Interviewer: What surface does this minibinder cover on its target, a LAGLIDADG homing endonuclease domain-containing protein from Pezizomycotina?

Target: MNNLQFLTENRIDQFNLLLYTIEHNIKKWENLPESTSNYSTIDINDPSGFLNISFFKNWFVGFVCAEGSFFALANDEFMFSISQSNNKYLMQAIHLMFKPSRGIYFNEKTKSSLVRMSSIADIQKVINFFSFDDNYPLLGYKKEQYLAWLREMRKSKRYENLMYP

Starting binder: GEEEAEEIRERAQSVLARYFAYFLEGAKNGFSEERLREMLREAEEEIRRFFPNSSEADEVLEQARFLFELLIRLS

Here is the predicted structure of the unmutated complex.
């Protein structure tokens, strides 16, 4: 059996496993390569490469269910944020997908990246993606968090004129 | 046609991708094996609901079962 313990710890390795499985129609354990270097068929050092993968946006929905946050801050500010360690190019792809007004914050000490969206224009992009674009619904608890976030945000004078579902 | 079949496969693969990323969160947070298998069944139900009686969707379901079983064993 291949040593696949690393798969529970690294989002890029998990993504590459999914991509490899789909591209090579893998259905059995013995058909996986023994080395993770053989899983990479897409250049993960190119953020635009992620966006060319047809399932990336739906994968991103599942990723947000795991890693995303919808919350309110002081001064009537509402925010959607994603933080991730050691996945700089993936986070750059997410940033490229939304093109938020803020840049990615990168912490050199922790090697973590943070994407934040709270401006009126950026929040409308978030609502459009999860509520108005086809086939990107949030799941489980994160869906409930998102819907509660919308209900509170709709009461805010700052965000009251956004287009809501 | 071949274009319709490819569209079905791609749409089924997109559902798989969404549930796979979500499933990994459950595994990391200590969901029971029973709960993780329920998540797999939810993914299977969504794919079959949109694409009943499709060999392309069945192919993707086989990939999904493989991936989810692999991660259940590793978690």
């Amino acid at each position: 059996m291949n040593n696949l313990q690393f798969l529970t710890e690294n989002r890029i390795d998990q993504f590459n496993l999914l991509l490899y499985t789909i591209e090579h129609n893998i259905k059995k354990w013995e058909n996986l390569p023994e080395s993770t270097s053989n899983y990479s068929t897409i250049d993960i050092n190119d953020p635009s490469g992620f966006l060319n993968i047809s399932f990336f946006k739906n994968w991103f929905v599942g990723f947000v269910c795991a890693e995303g946050s919808f919350f309110a801050l002081a001064n009537d500010e509402f925010m959607f944020s994603i933080s991730q360690s050691n996945n700089k190019y993936l986070m750059q792809a997410i940033h490229l997908m939304f093109k938020p007004s803020r840049g990615i914050y990168f912490n050199e000490k922790t090697k973590s990246s943070l994407v934040r969206m709270s401006s009126i224009a950026d929040i409308q992009k978030v609502i459009n993606f999860f509520s108005f674009d086809d086939n990107y619904p949030l799941l489980g608890y994160k869906k409930e968090q998102y819907l509660a976030w919308l209900r509170e945000m709709r009461k805010s004078k700052r965000y009251e004129n956004l287009m809501y579902p | 046609g071949e274009e319709e079949a490819e569209e079905i496969r791609e749409r089924a693969q997109s559902v798989l991708a969404r549930y796979f990323a979500y499933f990994l969160e459950g595994a990391k947070n200590g969901f029971s094996e029973e709960r993780l298998r329920e998540m797999l069944r939810e993914a299977e139900e969504e794919i079959r609901r949109f694409f009943p009686n499709s060999s392309e969707a069945d192919e993707v379901l086989e990939q999904a079962r493989f991936l989810f079983e692999l991660l259940i064993r590793l978690s």

Designer: A largely helical face with polar edges. Binder helix 1 crosses the target's F55, W59 and G62, between the loop carrying L139 and a polar patch around R11 and Q14. Helix 3 covers the target's T21 and the stretch from I26 to L32. All structures and outcomes here are computed, not measured.

Interviewer: Does E62D make the association less stable?

Designer: No, predicted stability is about the same. In helix 3, either acid forms a salt bridge with the target's K27, so the shorter reach seems tolerable. The starting design remains the baseline, the best so far, on which each new design is built.

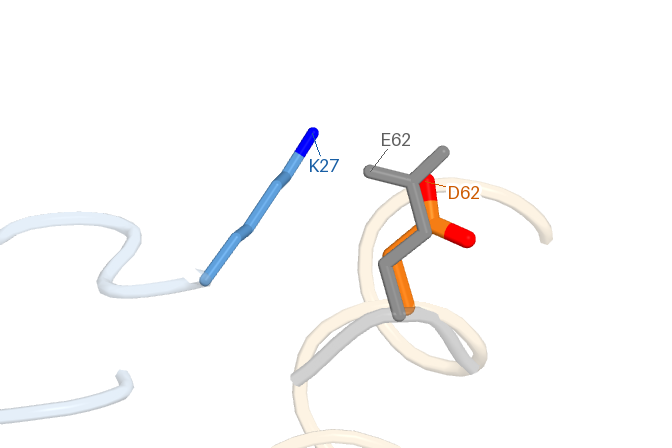
E62D beside the target's K27, with the old side chain gray, the new one orange and target residues blue. Here and below, any dashes link polar atoms that lie close in one sampled model; a bond that most other predictions lack is treated as absent in the text.

Interviewer: Will R18Y/L74T let the binder engage the target more strongly?

Designer: Yes, more strongly in the prediction, and this becomes the baseline. In helix 1, Y18 gives up arginine's hydrogen bond to the target's N58 but still lies against N58, V61 and L139. It adds contact with Y136 and a hydrogen bond to the P137 backbone. A ring tipped with a hydroxyl plausibly suits this partly greasy site. T74 touches the target's L4, as leucine did. Neither mutation can take sole credit.

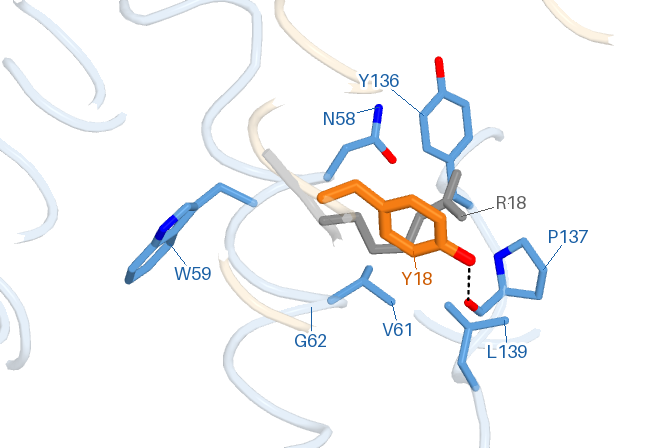
R18Y among the target's N58, V61, Y136, P137 and L139.

Interviewer: What is your best estimate for Y22D: does it strengthen, weaken or preserve binding?

Designer: It weakens it greatly, by this estimate. The baseline's Y22 rests on the target's C65 and L139, whereas the variant has no reliable placement. Replacing a broad ring with a short, charged group probably leaves that nonpolar patch poorly covered.

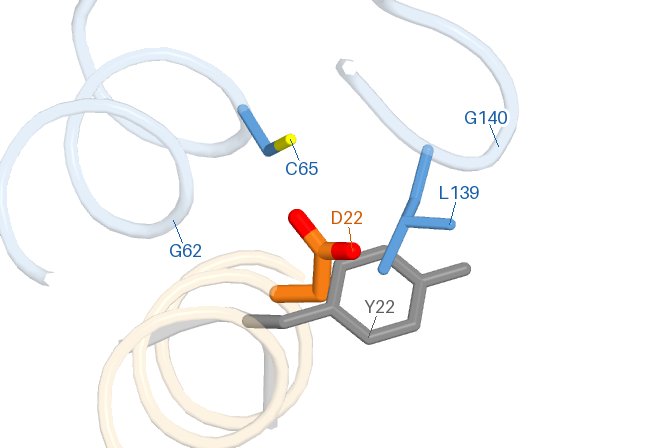
Y22D, overlaid on the earlier pose, near the target's C65 and L139.

Interviewer: Does A21Y/Y22F destabilize the complex?

Designer: Yes, it is predicted to be far less stable, again without a trustworthy pose. The binder's A21 fits against the target's W59, G62 and F63, where tyrosine probably has no room. Y22F keeps its ring and loses only a hydroxyl, but I cannot separate the effects.

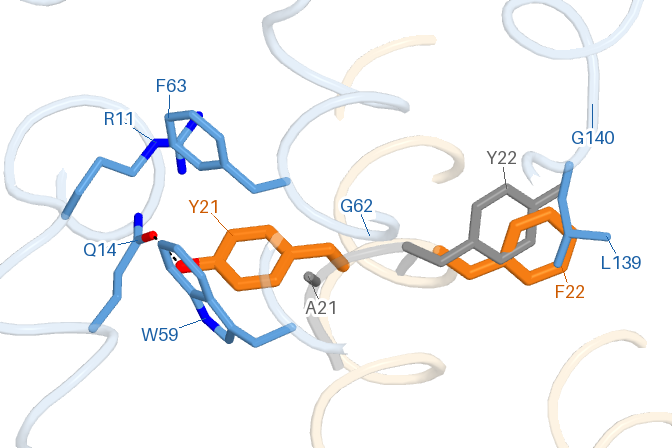
A21Y/Y22F near the target's W59, G62, F63 and L139.

Interviewer: Will K28L/F50Q/E62I/F66E give stronger engagement?

Designer: No, much weaker in the model. The binder's F66 spans the target's T21, I26, K27, K28, W29 and L32; glutamate reaches only the lysines. I62 and L28 lose salt bridges to the target's K27 and E67, respectively. In helix 2, Q50 only grazes the target's Y136, where phenylalanine made firm contact. Lost aromatic packing and lost charge pairing could both contribute.

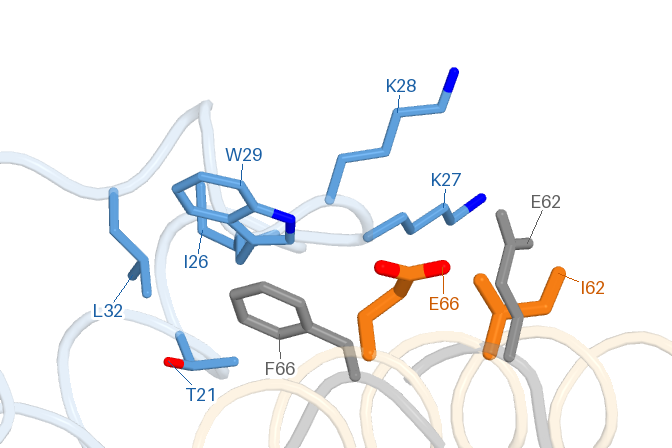
F66E and E62I beside the target's T21, I26, K27, K28, W29 and L32.

Interviewer: How would you estimate the effect of A17R/F20L/E25M/R73L?

Designer: Predicted binding weakens sharply, and the binder finds no dependable pose. In the baseline, A17 sits against the target's F55 and W59, F20 against L18, E25 against A66, and R73 against W29. A long, charged arginine in alanine's snug site is a plausible culprit, though it is not isolated.

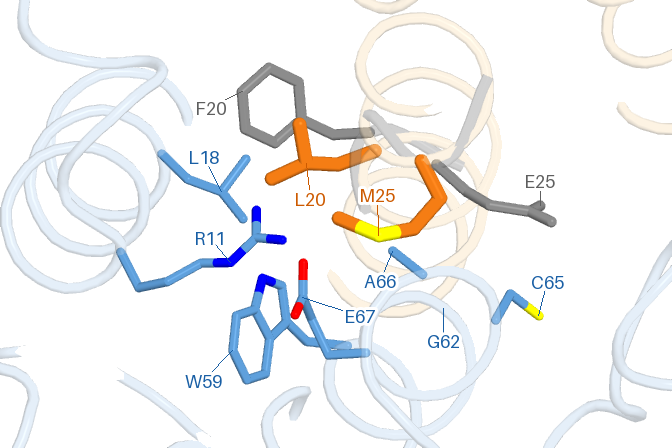
E25M and F20L, overlaid on the earlier pose, near the target's L18, A66 and E67.

Interviewer: Does L24D make the association less stable?

Designer: Yes, computed stability falls. Aspartate touches the target's Q14, as leucine did, but forms no salt bridge with nearby R11. In this design it may pay for shedding water without gaining a partner.

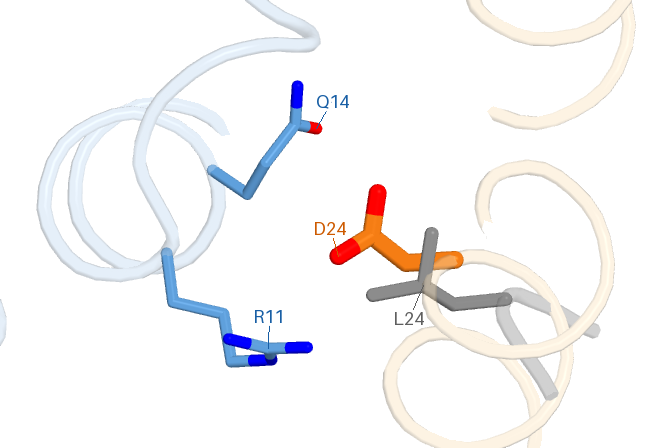
L24D beside the target's R11 and Q14.

Interviewer: Will L16D/T74Q help the binder hold on?

Designer: No, the predicted hold is weaker. The binder's L16 leans on the target's I22, which aspartate hardly reaches. Q74 still meets the target's L4, while the binder's F66 loses L32. I suspect the missing hydrophobic contact at position 16, though either mutation could matter.

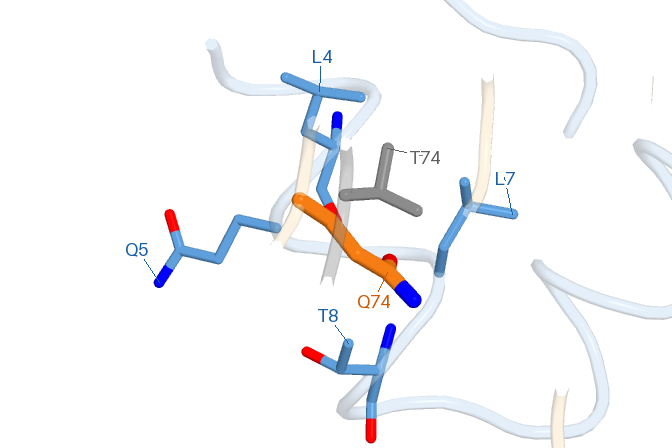
T74Q near the target's L4, Q5, L7 and T8.

Interviewer: Does F20L alone strengthen, weaken or preserve binding?

Designer: It weakens it, by this estimate. Both side chains meet the target's L18, so no partner disappears. The larger, flatter ring may simply fill the space better.

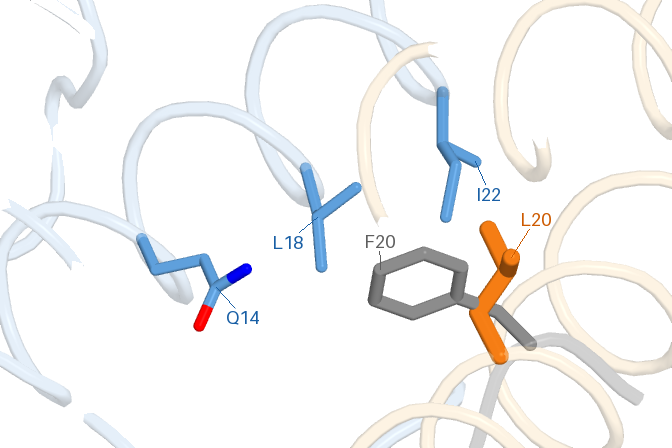
F20L beside the target's Q14, L18 and I22.

Interviewer: Is the complex less stable with L24K?

Designer: Yes, less stable in the model. Lysine keeps contact with the target's Q14 and adds T8, but brings a positive charge close to R11. Repulsion probably outweighs the added contact.

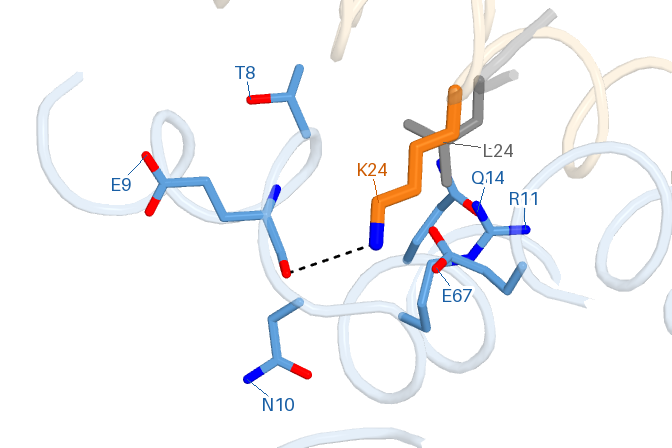
L24K near the target's T8, R11 and Q14.

Interviewer: Will Y18N let the binder engage more strongly?

Designer: No, far less strongly, as predicted. Asparagine hydrogen-bonds to the backbone of the target's N58 and touches Y136, but loses V61, L139 and the bond to P137. A small polar group apparently cannot replace a side chain that spans from the target's helix to its loop.

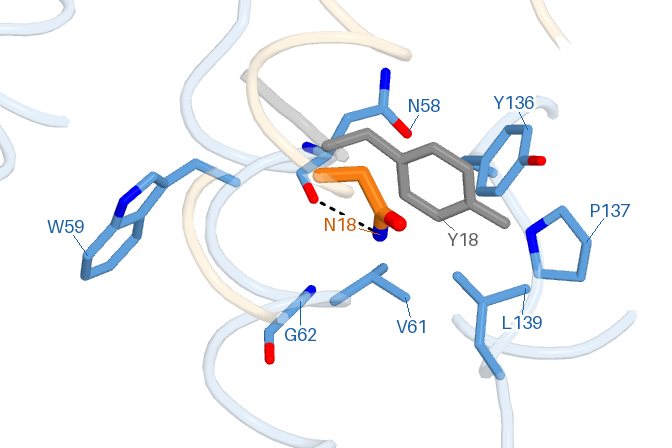
Y18N among the target's N58, V61, Y136, P137 and L139.

Interviewer: What is your estimate for Y18W/E25Q/K28F/F66L?

Designer: Much weaker predicted binding. W18 keeps tyrosine's partners, including the bond to the target's P137, and Q25 still touches A66. However, F28 loses the salt bridge to the target's E67, and L66 no longer reaches T21 or L32. Those losses offer a likelier explanation, so tryptophan's own effect remains uncertain.

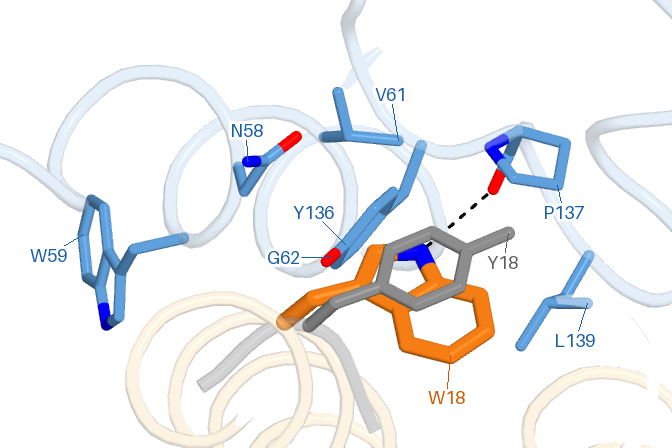
Y18W among the target's N58, V61, Y136, P137 and L139.

Interviewer: Does S14N/L24D/K28R/E59D make the association less stable?

Designer: No, it is predicted to become more stable, and all these mutations enter the baseline. N14 adds a hydrogen bond to the target's N58 and contact with F55. D24 now forms a salt bridge with the target's R11 and a hydrogen bond to Q14. R28 gives up lysine's salt bridge to the target's E67 and stays near R11, but hydrogen-bonds to Q14 and the T8 backbone. D59 preserves a salt bridge to the target's K27.

L24D alone was unfavorable, so its surroundings seem to matter. R28 may help organize a polar network that accommodates it, although no design isolates that pairing.

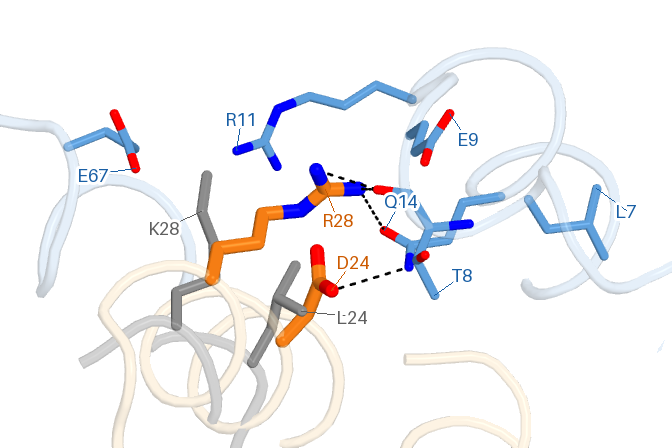
K28R and L24D near the target's T8, R11, Q14 and E67.

Interviewer: Will F50M give stronger engagement?

Designer: No, the modelled engagement is far weaker. Methionine still touches the target's Y136, and the contacts do not explain so large a drop. Phenylalanine might offer better ring packing or support the binder's own fold.

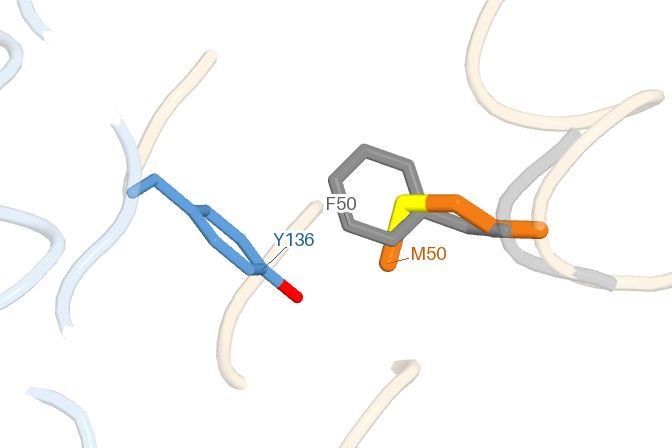
F50M beside the target's Y136.

Interviewer: Would you expect Y22F/E25P/Q63M/E69R to strengthen, weaken or preserve binding?

Designer: To weaken it greatly, by this estimate. F22 retains the target's C65 and L139, but the pose shifts. Position 25 leaves the target's F63, A66 and E67 for E9, N10 and R11, while the binder's D24 and R28 lose hydrogen bonds to Q14 and T8, respectively. Proline may distort helix 1. M63 also forfeits glutamine's hydrogen bonds to the backbone of the target's T21 and I26, and R69 finds no lasting partner. The blame cannot be divided.

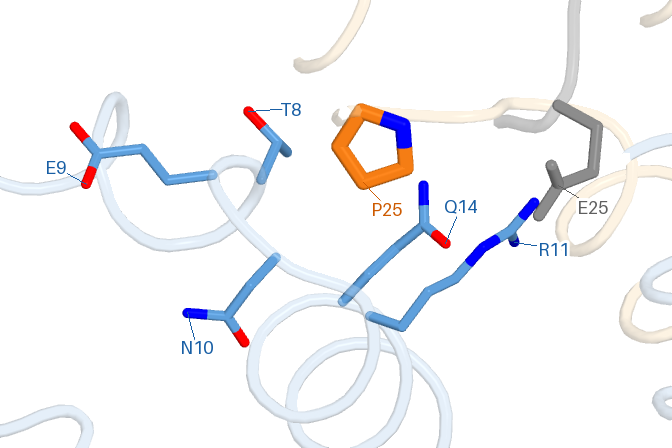
E25P near the target's T8, E9, N10, R11 and Q14, with the old binder overlaid on the new pose.

Interviewer: Does E25S make the association less stable?

Designer: No, predicted stability rises, and the mutation is kept. Glutamate forms a salt bridge with the target's R11 but also sits against negatively charged E67. Serine simply touches A66. Relieving that repulsion seems worth losing the bridge, perhaps because the binder's D24 already pairs with R11.

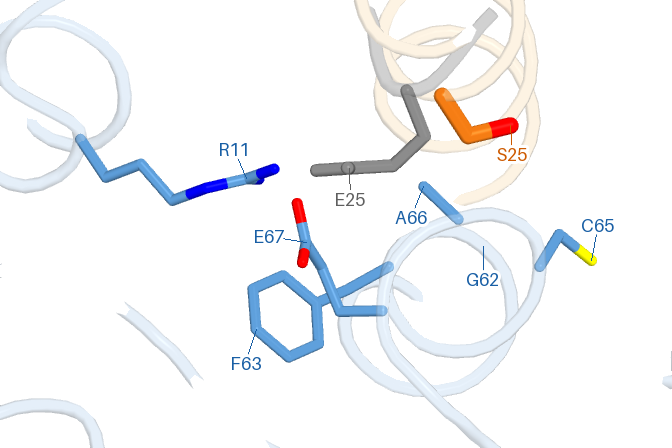
E25S near the target's R11, F63, A66 and E67.

Interviewer: Which design comes out best overall?

Designer: The one carrying S14N/R18Y/L24D/E25S/K28R/E59D/L74T. Its predicted binding is far better than the starting design's, and its interface is modelled with confidence.

Final binder: GEEEAEEIRERAQNVLAYYFAYFDSGARNGFSEERLREMLREAEEEIRRFFPNSSEADDVLEQARFLFELLIRTS

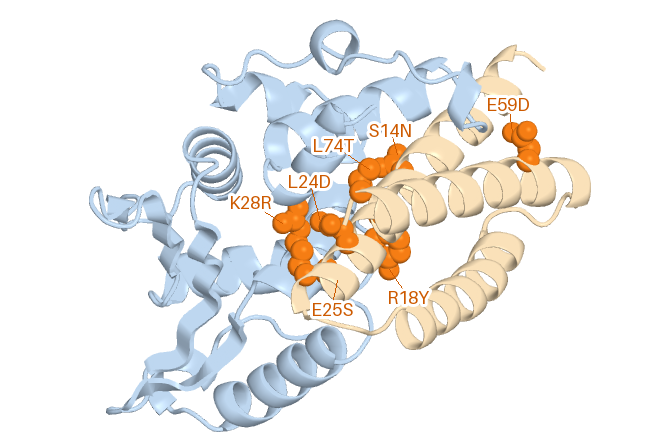
The final complex, with the target pale blue, the binder pale orange and side chains that differ from the start as orange spheres.

Interviewer: So what does this target want from a binder?

Designer: The predictions favor aromatic coverage: binder Y18 between the target's V61 and P137, F20 on L18, Y22 on C65 and L139, and F50 on Y136. Single substitutions support each of these. Combined mutations suggest, less firmly, keeping binder F66 across the target's I26 to L32 stretch, a hydrophobic residue at 16, and small residues at 17 and 21 against the target's W59.

At the edges, they favor matched polar groups: binder N14 at the target's N58, D24 together with R28 around R11 and Q14, a small neutral residue at 25, and acids at 59 and 62 facing K27. They disfavor shrinking the aromatic side chains, putting charge on greasy patches, lysine or an unpartnered acid at 24, and probably proline within helix 1.